# Design review: an antibody Fv against a Myxococcia CoA-binding protein

Target, a CoA-binding protein from Myxococcia (possibly one domain of it): MGLAVAPETAETSRVELPSHVADLLGRTRRQGTIVAVLGASNDRSKFGNIIVRDLVRKGFSVRPINPHASEVCGLPCHPTLAAAGRIHIADFVVPPEVSRRIVSDLKGSEADVLWFQPGSFDAEVVALARTKVPLVVAGPCIMVEAE

Starting Fv: VH: EVQLVQSGAEVKKPGASVKVSCKASGYTFDDHRIYWVRQAPGQGLEWIGEILIEVDVINFNEKFKSRATLTVDTSTSTAYLELSSLRSEDTAVYYCARGVTKPYWGQGTLVTVSS VL: DIQMTQSPSSLSASVGDRVTITCKASQNVYSDLAWFQQKPGKAPKGLIYSASTLQSGVPSRFSGSGSGTDFTLTISSLQPEDFATYYCQQYRNKPWTFGQGTKVEIK

This is the structural model for those sequences.
Amino acid sequence: MGLAVAPETAETSRVELPSHVADLLGRTRRQGTIVAVLGASNDRSKFGNIIVRDLVRKGFSVRPINPHASEVCGLPCHPTLAAAGRIHIADFVVPPEVSRRIVSDLKGSEADVLWFQPGSFDAEVVALARTKVPLVVAGPCIMVEAE
Amino acid sequence: EVQLVQSGAEVKKPGASVKVSCKASGYTFDDHRIYWVRQAPGQGLEWIGEILIEVDVINFNEKFKSRATLTVDTSTSTAYLELSSLRSEDTAVYYCARGVTKPYWGQGTLVTVSS
Amino acid sequence: DIQMTQSPSSLSASVGDRVTITCKASQNVYSDLAWFQQKPGKAPKGLIYSASTLQSGVPSRFSGSGSGTDFTLTISSLQPEDFATYYCQQYRNKPWTFGQGTKVEIK
């Protein structure tokens, strides 16, 4: 079981990741790692776009999630996490209130890891996420951690 | 409004190569993948591969990986499929297509491989 | 690779008939399934994506259902322009694969 939490606004140091999470990001593993990006966007200035592009370029299998788009960055986009199927990492790029609503509806089988980007969580969201899955990462940017 | 216009029919001998072009208009070329599908006469559809233009990622059906090349020229909004070491069983109509959930298809290019 | 199997391979029907075509995937494709219509000498035309979402401009007599491995395309009242070959396609895993097609012919 693992929890990695960094301050919401501090991005200057890496947080140690649980070993399974680190393995999912590894260069030899990542082609088989499925990452859902919740809050994916076709707006090139938003992190929901930047993260999708970055992770695809790095070799991850990316599944964008956005209820208002059918494709993001040329990838099929799903309206909900549940519609995207079984995934390894759910990367949250939405406001904390949206994160909480999504997490409250999870059964716990949708993803191995719930990963909250800076600005997408608060203490309540993290506590709730821990009741759904054993592996929660909150605060670090997935683009930084997945070199 | 979205259009994919392909190059004309080709007749090739076994062992040759063919390069089919697919010129796109009516949308932002980089925003959507281009993929290629072929259909042998009287047969079904077979996916060859794709290029995700924005991130320059190419995926192939393993069947074609050693013989197929996918490229784009973003200045002319044109995608290309090159297939080498042609055999008679490569005789087919070759289609380019854009998008997954809202697909637009080119008109097709007949490639005939005969001795 | 995920094999897609359509049933039937062909059928004969009259204008006004209800037509049902099934598609079975060899592995779970969730709802990542599209249906296409193809007329002789023409490129395929998208009808449905995400198993049940109708493409813009496609008549409401077309509908799709199913998830996982079993999918159905239904034409509620066949029209003269609906005589064509229909293909399902999964886009869950690469390579993307198509069913072998179902030819709908005039009776």
């Amino acid at each position: 079981m693992g929890l990695a939490v960094a301050p919401e606004t501090a991005e200057t140091s890496r947080v140690e990741l649980p070993s399974h999470v680190a393995d999912l990001l590894g260069r030899t593993r990542r082609q088989g790692t499925i990452v859902a990006v919740l809050g994916a966007s076709n707006d090139r200035s938003k992190f929901g776009n930047i993260i999708v592009r970055d992770l695809v370029r790095k070799g991850f299998s990316v599944r964008p999630i956005n209820p208002h788009a059918s494709e993001v960055c040329g990838l099929p986009c799903h309206p909900t996490l549940a519609a995207a199927g079984r995934i390894h990492i759910a990367d949250f790029v939405v406001p904390p209130e949206v994160s909480r609503r999504i997490v409250s509806d999870l059964k716990g089988s949708e993803a191995d890891v719930l990963w909250f980007q800076p600005g997408s969580f608060d203490a309540e969201v993290v506590a709730l996420a821990r009741t759904k899955v054993p592996l929660v990462v909150a605060g670090p940017c997935i683009m930084v951690e997945a070199e | 409004e979205v259009q994919l216009v392909q190059s004309g029919a080709e007749v090739k001998k076994p062992g040759a190569s063919v390069k089919v072009s697919c010129k796109a208009s009516g949308y932002t070329f980089d925003d959507h993948r281009i993929y290629w599908v072929r259909q042998a006469p009287g047969q079904g559809l077979e996916w060859i591969g794709e290029i995700l233009i924005e991130v320059d990622v190419i995926n192939f059906n393993e069947k074609f990986k050693s013989r197929a090349t996918l490229t784009v020229d973003t200045s002319t909004s044109t995608a290309y499929l090159e297939l080498s070491s042609l055999r008679s069983e490569d005789t087919a109509v070759y289609y380019c297509a854009r998008g997954v959930t809202k697909p637009y298809w080119g008109q097709g290019t007949l490639v005939t491989v005969s001795s | 690779d995920i094999q897609m199997t359509q049933s039937p391979s062909s059928l004969s029907a009259s204008v006004g008939d209800r037509v049902t075509i099934t598609c079975k995937a060899s592995q779970n494709v969730y709802s990542d399934l599209a249906w296409f219509q193809q007329k002789p000498g023409k490129a395929p035309k998208g009808l449905i994506y995400s198993a049940s979402t109708l493409q813009s401009g496609v008549p409401s007599r077309f509908s799709g259902s199913g998830s996982g491995t079993d999918f159905t395309l239904t034409i509620s009242s066949l029209q003269p322009e609906d005589f064509a070959t229909y293909y399902c396609q999964q886009y869950r895993n690469k390579p993307w694969t198509f069913g072998q097609g179902t030819k709908v012919e005039i009776k």

The site centered on a target loop running from S70 to H78. On one side lay the loop residues N42 and R44 and a helix bearing R53, V56 and R57. On the other lay the strand residue R63 and the stretch from A83 to R86.

Every structure and binding outcome described here was computed, and none was measured. Antibody residues carry H: or L: for the heavy or light chain and are numbered sequentially along each chain, while target residues have no prefix. Each mutant was compared with the parent sequence, meaning the best design up to that point.

## CDR-L3 and CDR-H1

The first mutant, L:R92E in CDR-L3, gave a large predicted loss of binding. The arginine had hydrogen-bonded to the backbone of A84 while lying close to another positive charge, R63. Glutamate would seem a better partner for R63, but the mutant could not be placed reliably on the target. Arginine's reach and ability to donate hydrogen bonds may have mattered more than the repulsion. The replacement was dropped.

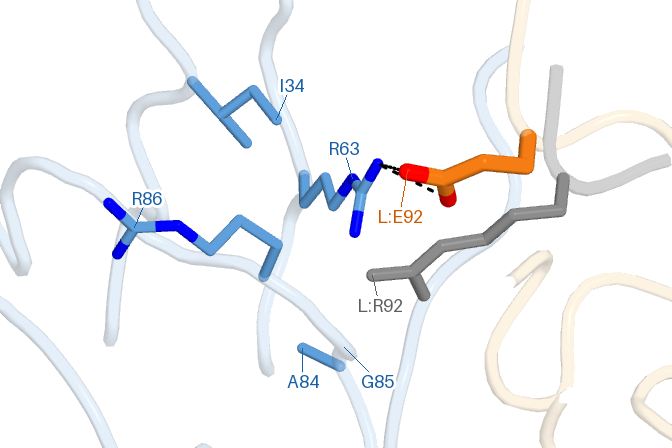
L:R92E near R63, A84, G85 and R86, with the old side chain in gray, the new one in orange and target residues in blue. Dashes in these pictures mark polar contacts in a single prediction; some don't hold up in repeat predictions, and the text doesn't count them.

H:D31Y, in CDR-H1, was predicted to improve binding, and this mutant became the parent sequence. Aspartate had formed a salt bridge with R44, whereas tyrosine both hydrogen-bonded to that arginine and lay against it. An exposed salt bridge competes with water, so a broad ring that also kept a polar contact plausibly offered more.

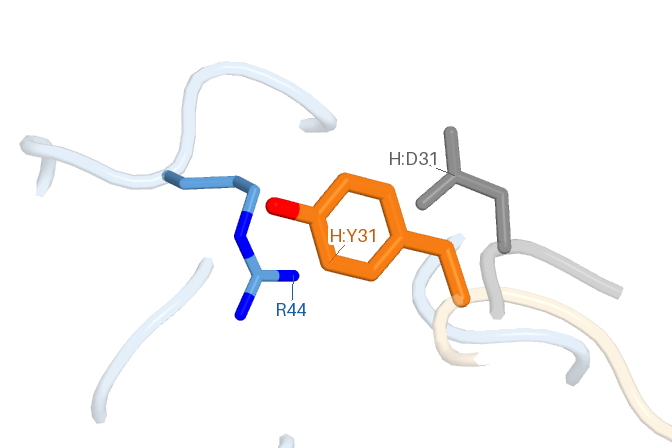
H:D31Y beside R44.

Shortening a nearby CDR-H1 side chain with H:R33S was computed to be unfavorable. Arginine had hydrogen-bonded to the backbone of G74, which serine only grazed here. Losing that bond probably outweighed a new contact between L:R92 and R63, and the parent sequence stood.

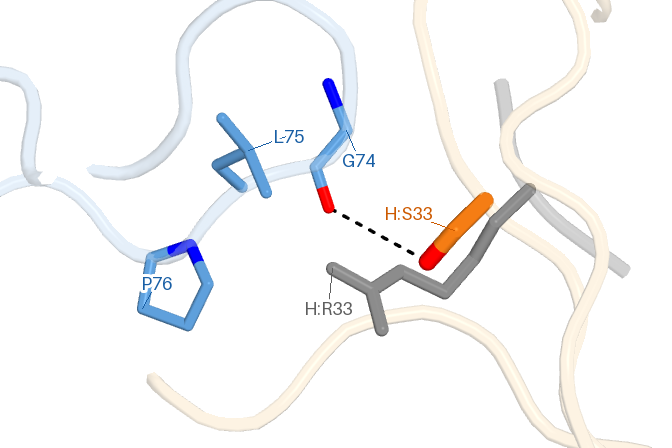
H:R33S with G74, L75 and P76.

## CDR-H2 and the light-chain loops

The CDR-H2 replacement H:L52W left predicted binding about the same. Leucine had only brushed V56 and L75, while the larger tryptophan rested against V56 and C73. H:D56 gained a salt bridge with R57 and H:K102 a backbone hydrogen bond to E71, but H:E54 no longer lay against R53. There was apparently room for a large ring, though no net benefit, and leucine stayed.

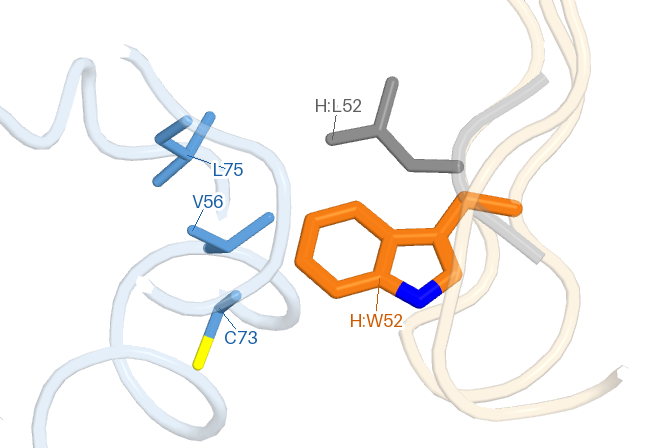
H:L52W with V56, C73 and L75.

L:Y91F, in CDR-L3, was predicted to bind worse and was set aside. Both rings sat against P76, a common pairing of an aromatic residue with proline. However, the hydrogen bond from L:D32 to H78 disappeared, suggesting that the tyrosine hydroxyl helped organize its surroundings.

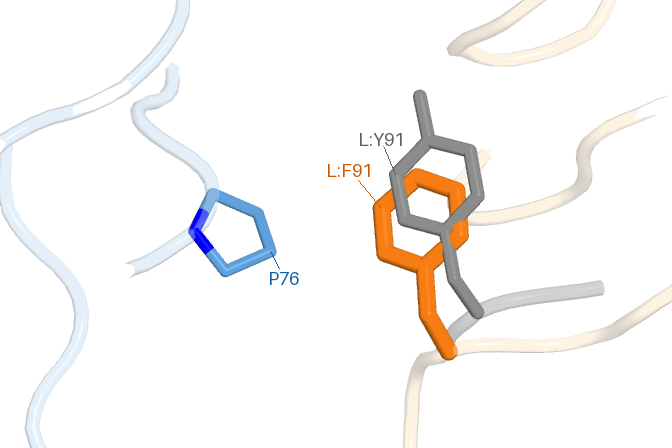
L:Y91F beside P76.

Combining H:V55E in CDR-H2 with L:Y30L in CDR-L1 led to a predicted loss. Valine had touched R53, V56 and R57 along the helix. Glutamate kept R53 and V56 but lost R57, and formed no salt bridge with either arginine. Leucine met G85 as tyrosine had. Elsewhere, H:E54 lost its close fit against R53 and H:K102 gained a backbone bond to E71. The cost could not be assigned to either replacement, and neither was kept.

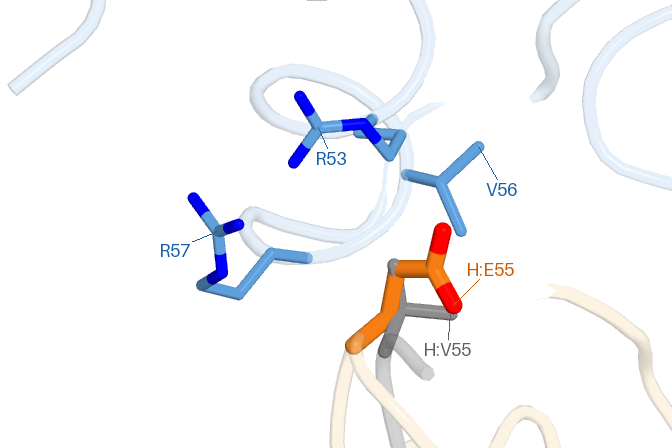
H:V55E with R53, V56 and R57.

The double mutant carrying H:Y31Q and L:R92Q was predicted to impair binding. H:Q31 only skimmed R44, C73 and G74, without the tyrosine's hydrogen bond or close fit to R44. L:Q92 removed the like-charge pairing with R63 but lost the bond to the A84 backbone, and H:T101 eased away from S70. Either glutamine could have been responsible, and both were discarded.

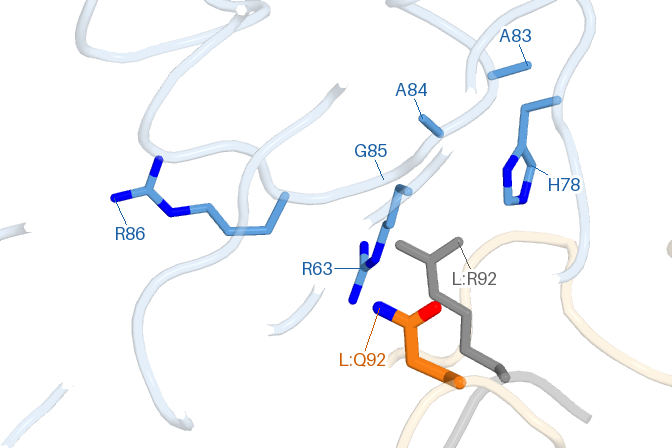
L:R92Q with R63, H78 and the stretch from A83 to R86.

With H:L52Q, the Fv was predicted to bind worse, so leucine remained. Glutamine traded leucine's faint contacts with V56 and L75 for a hydrogen bond to the backbone of C73, but H:E54 and H:V55 both lost their close fit against R53. Since tryptophan had been tolerated, a polar amide may have suited this rather nonpolar spot poorly.

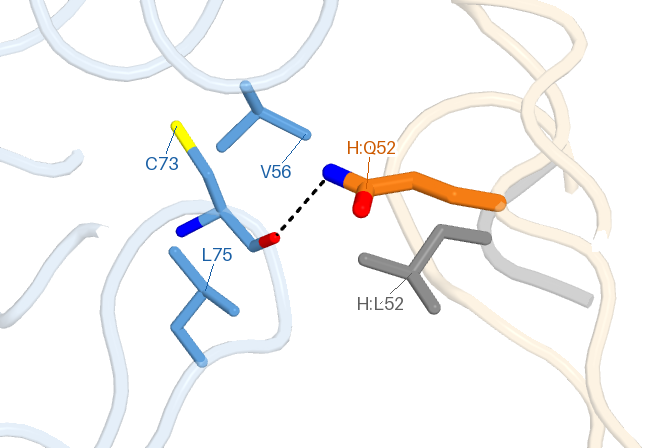
H:L52Q with V56, C73 and L75.

## The region around R44 and R53

H:E54M, in CDR-H2, produced a predicted gain and was carried forward. Glutamate had formed a salt bridge with R44 and lain against R53. Methionine kept the R53 contact and also settled against N42 and C73, a surface that a flexible nonpolar chain could probably cover at less cost than a charged one.

The pose adjusted as well. H:D30 took over the salt bridge with R44, while H:Y31 moved from R44 to N42 and made a backbone-to-backbone hydrogen bond with G74. H:V55 lost contact with R57, and H:T101 its hydrogen bond to S70. The target's arginine thus still had an acidic partner, which may have made the glutamate expendable.

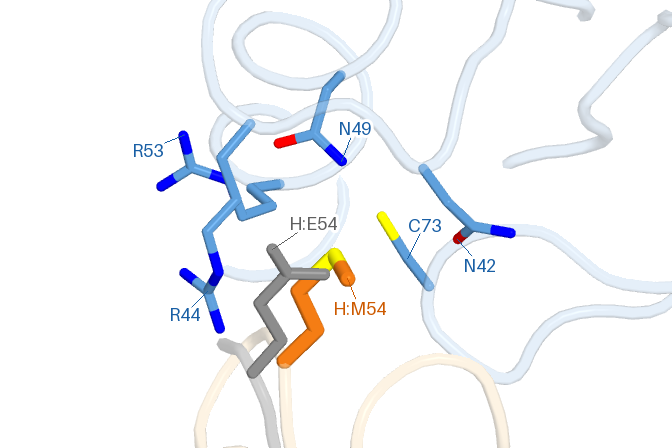
H:E54M with N42, R44, N49, R53 and C73, the old binder laid onto the new pose.

Pairing H:H32S in CDR-H1 with the reversion H:M54E was computed to be strongly unfavorable. Histidine had lain against E71 and hydrogen-bonded to it, whereas serine made no lasting contact with the target. Glutamate formed salt bridges with R44 and R53, displacing H:D30 as the partner of R44, and H:Y31 returned from N42 to R44. Undoing the methionine probably explained part of the loss. The missing histidine may have added to it, although H:H32S was never tested alone. The parent sequence was retained.

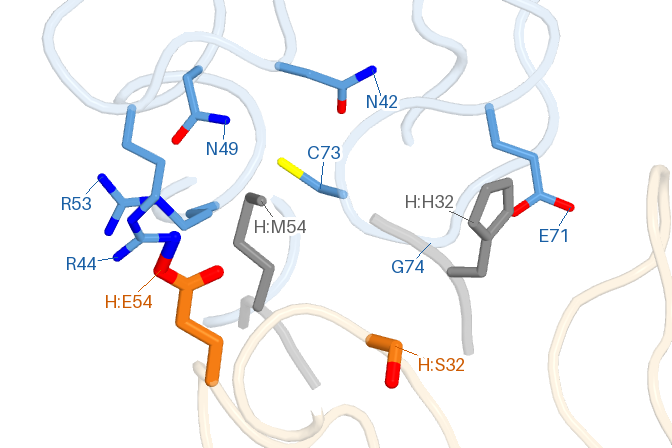
H:M54E and H:H32S with N42, R44, R53, E71, C73 and G74.

A predicted loss followed when H:Y31F was combined with H:L52I, and neither was adopted. Phenylalanine kept the tyrosine's contact with N42 and its backbone bond to G74. Isoleucine rested against G74, where leucine had lightly touched C73 and L75. These contacts did not explain the result or show which replacement caused it.

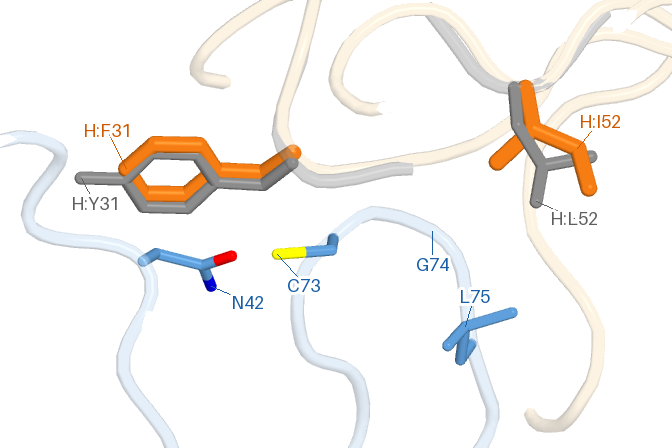
H:Y31F and H:L52I with N42, C73, G74 and L75.

## The central target loop and CDR-L1

H:R33S together with H:V100T in CDR-H3 made little difference to predicted binding. Serine stayed against G74 without the arginine's hydrogen bond, and H:L52 drew closer to G74 and L75, perhaps compensating. Threonine preserved valine's contact with P76 and its backbone bond to E71, although H:T101 lost its own backbone bond to E71. The pair was not carried forward.

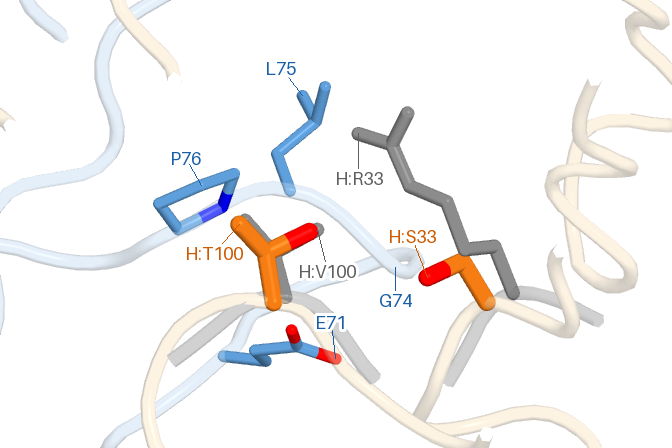
H:V100T and H:R33S with E71, G74, L75 and P76.

On its own, H:V100T was also computed to be roughly neutral, and valine stayed. The similarly shaped threonine again kept the P76 and E71 contacts, and H:T101 again lost its backbone bond. Comparison with the preceding mutant suggested that H:R33S cost little once H:M54 was present.

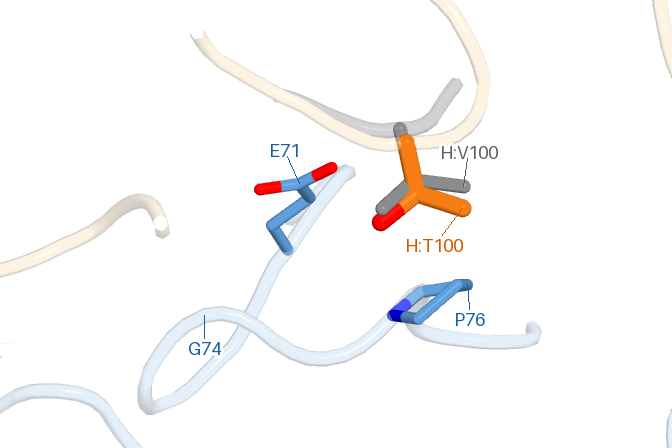
H:V100T with E71, G74 and P76.

Predicted binding was essentially unchanged by L:V29I in CDR-L1, which was not kept. Neither residue maintained contact with the target, so the extra carbon apparently had nothing to contribute to the interface.

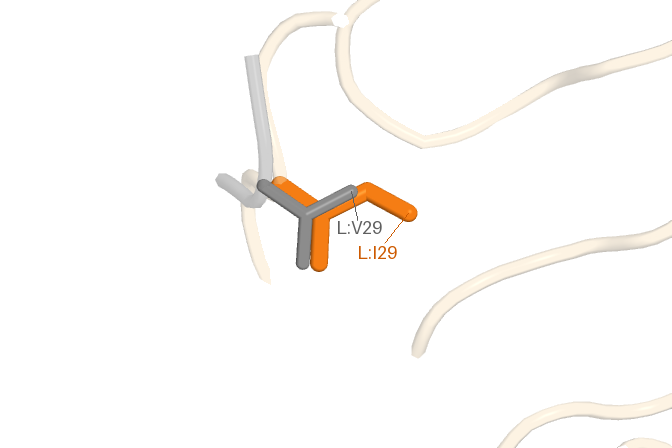
L:V29I, with no target residue close enough to be drawn.

The mutant combining H:R33S with L:D32Q in CDR-L1 was predicted to bind better and replaced the parent sequence. In that parent, L:D32 had no persistent target contact, while the longer glutamine lay against H78 and hydrogen-bonded to it. Serine this time preserved both the close fit to G74 and the bond to its backbone. H:L52 closed in on G74 and L75, and H:M54 reached R44. In exchange, H:V100 and H:T101 lost their backbone bonds to E71, and H:T101 left P76.

H:R33S had not helped in earlier mutants, which made the glutamine a plausible source of the gain. However, L:D32Q was never tested alone, and the two may have acted together.

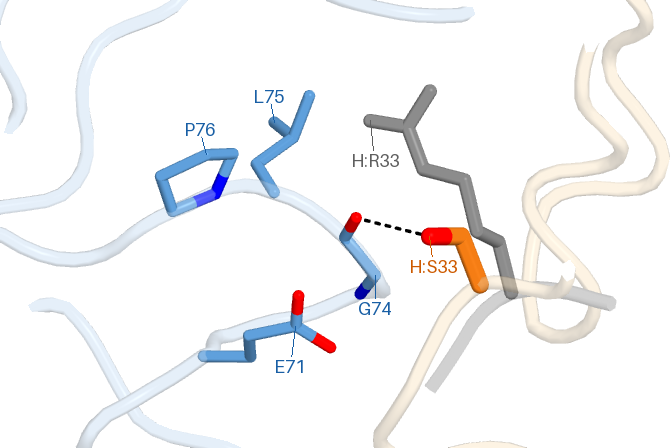
H:R33S with E71, G74, L75 and P76.

## The resulting Fv and the target's preferences

The best design carried H:D31Y, H:R33S, H:E54M and L:D32Q. It was predicted to bind far better than the starting Fv, and its interface was modelled with confidence.

Final sequence: VH: EVQLVQSGAEVKKPGASVKVSCKASGYTFDYHSIYWVRQAPGQGLEWIGEILIMVDVINFNEKFKSRATLTVDTSTSTAYLELSSLRSEDTAVYYCARGVTKPYWGQGTLVTVSS VL: DIQMTQSPSSLSASVGDRVTITCKASQNVYSQLAWFQQKPGKAPKGLIYSASTLQSGVPSRFSGSGSGTDFTLTISSLQPEDFATYYCQQYRNKPWTFGQGTKVEIK

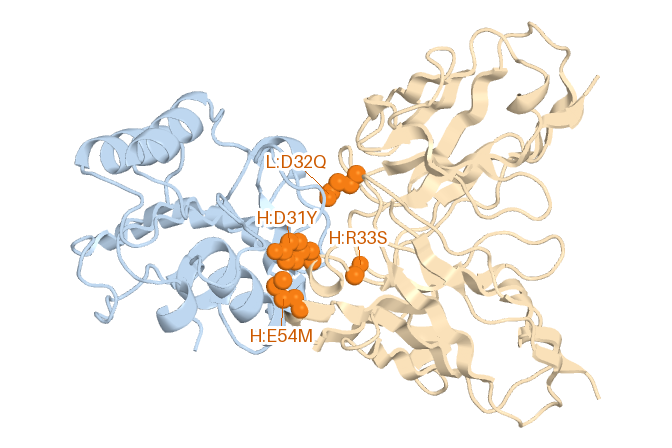
The final complex, with the target in pale blue, the Fv in pale orange and the side chains that differ from the start as orange spheres.

On the side bearing R44 and R53, the predictions favored broad, uncharged side chains over acidic ones: tyrosine at H:31 and methionine at H:54, with H:D30 supplying the salt bridge to R44. The best design also kept nonpolar residues at H:52 against G74 and L75, and at H:55 and H:57 against the helix.

Along the central loop, the favored arrangement placed H:H32 at E71 and hydrogen bonds from H:Y31 and H:S33 at the G74 backbone. H:V100, L:Y91 and L:W96 surrounded P76, with threonine an acceptable alternative at H:100. Serine at H:33 was favorable only alongside glutamine at L:32, which reached H78. At the far edge, the predictions favored keeping L:R92, which bonded to the backbones of A84 and R86 despite the nearby charge of R63.

The predictions argued against adding acids merely because the target displayed arginines, most strongly at L:92. They also disfavored glutamine at H:52 and removal of the L:Y91 hydroxyl. A replacement was best judged by its effect on neighboring contacts as well as by the bonds it made itself.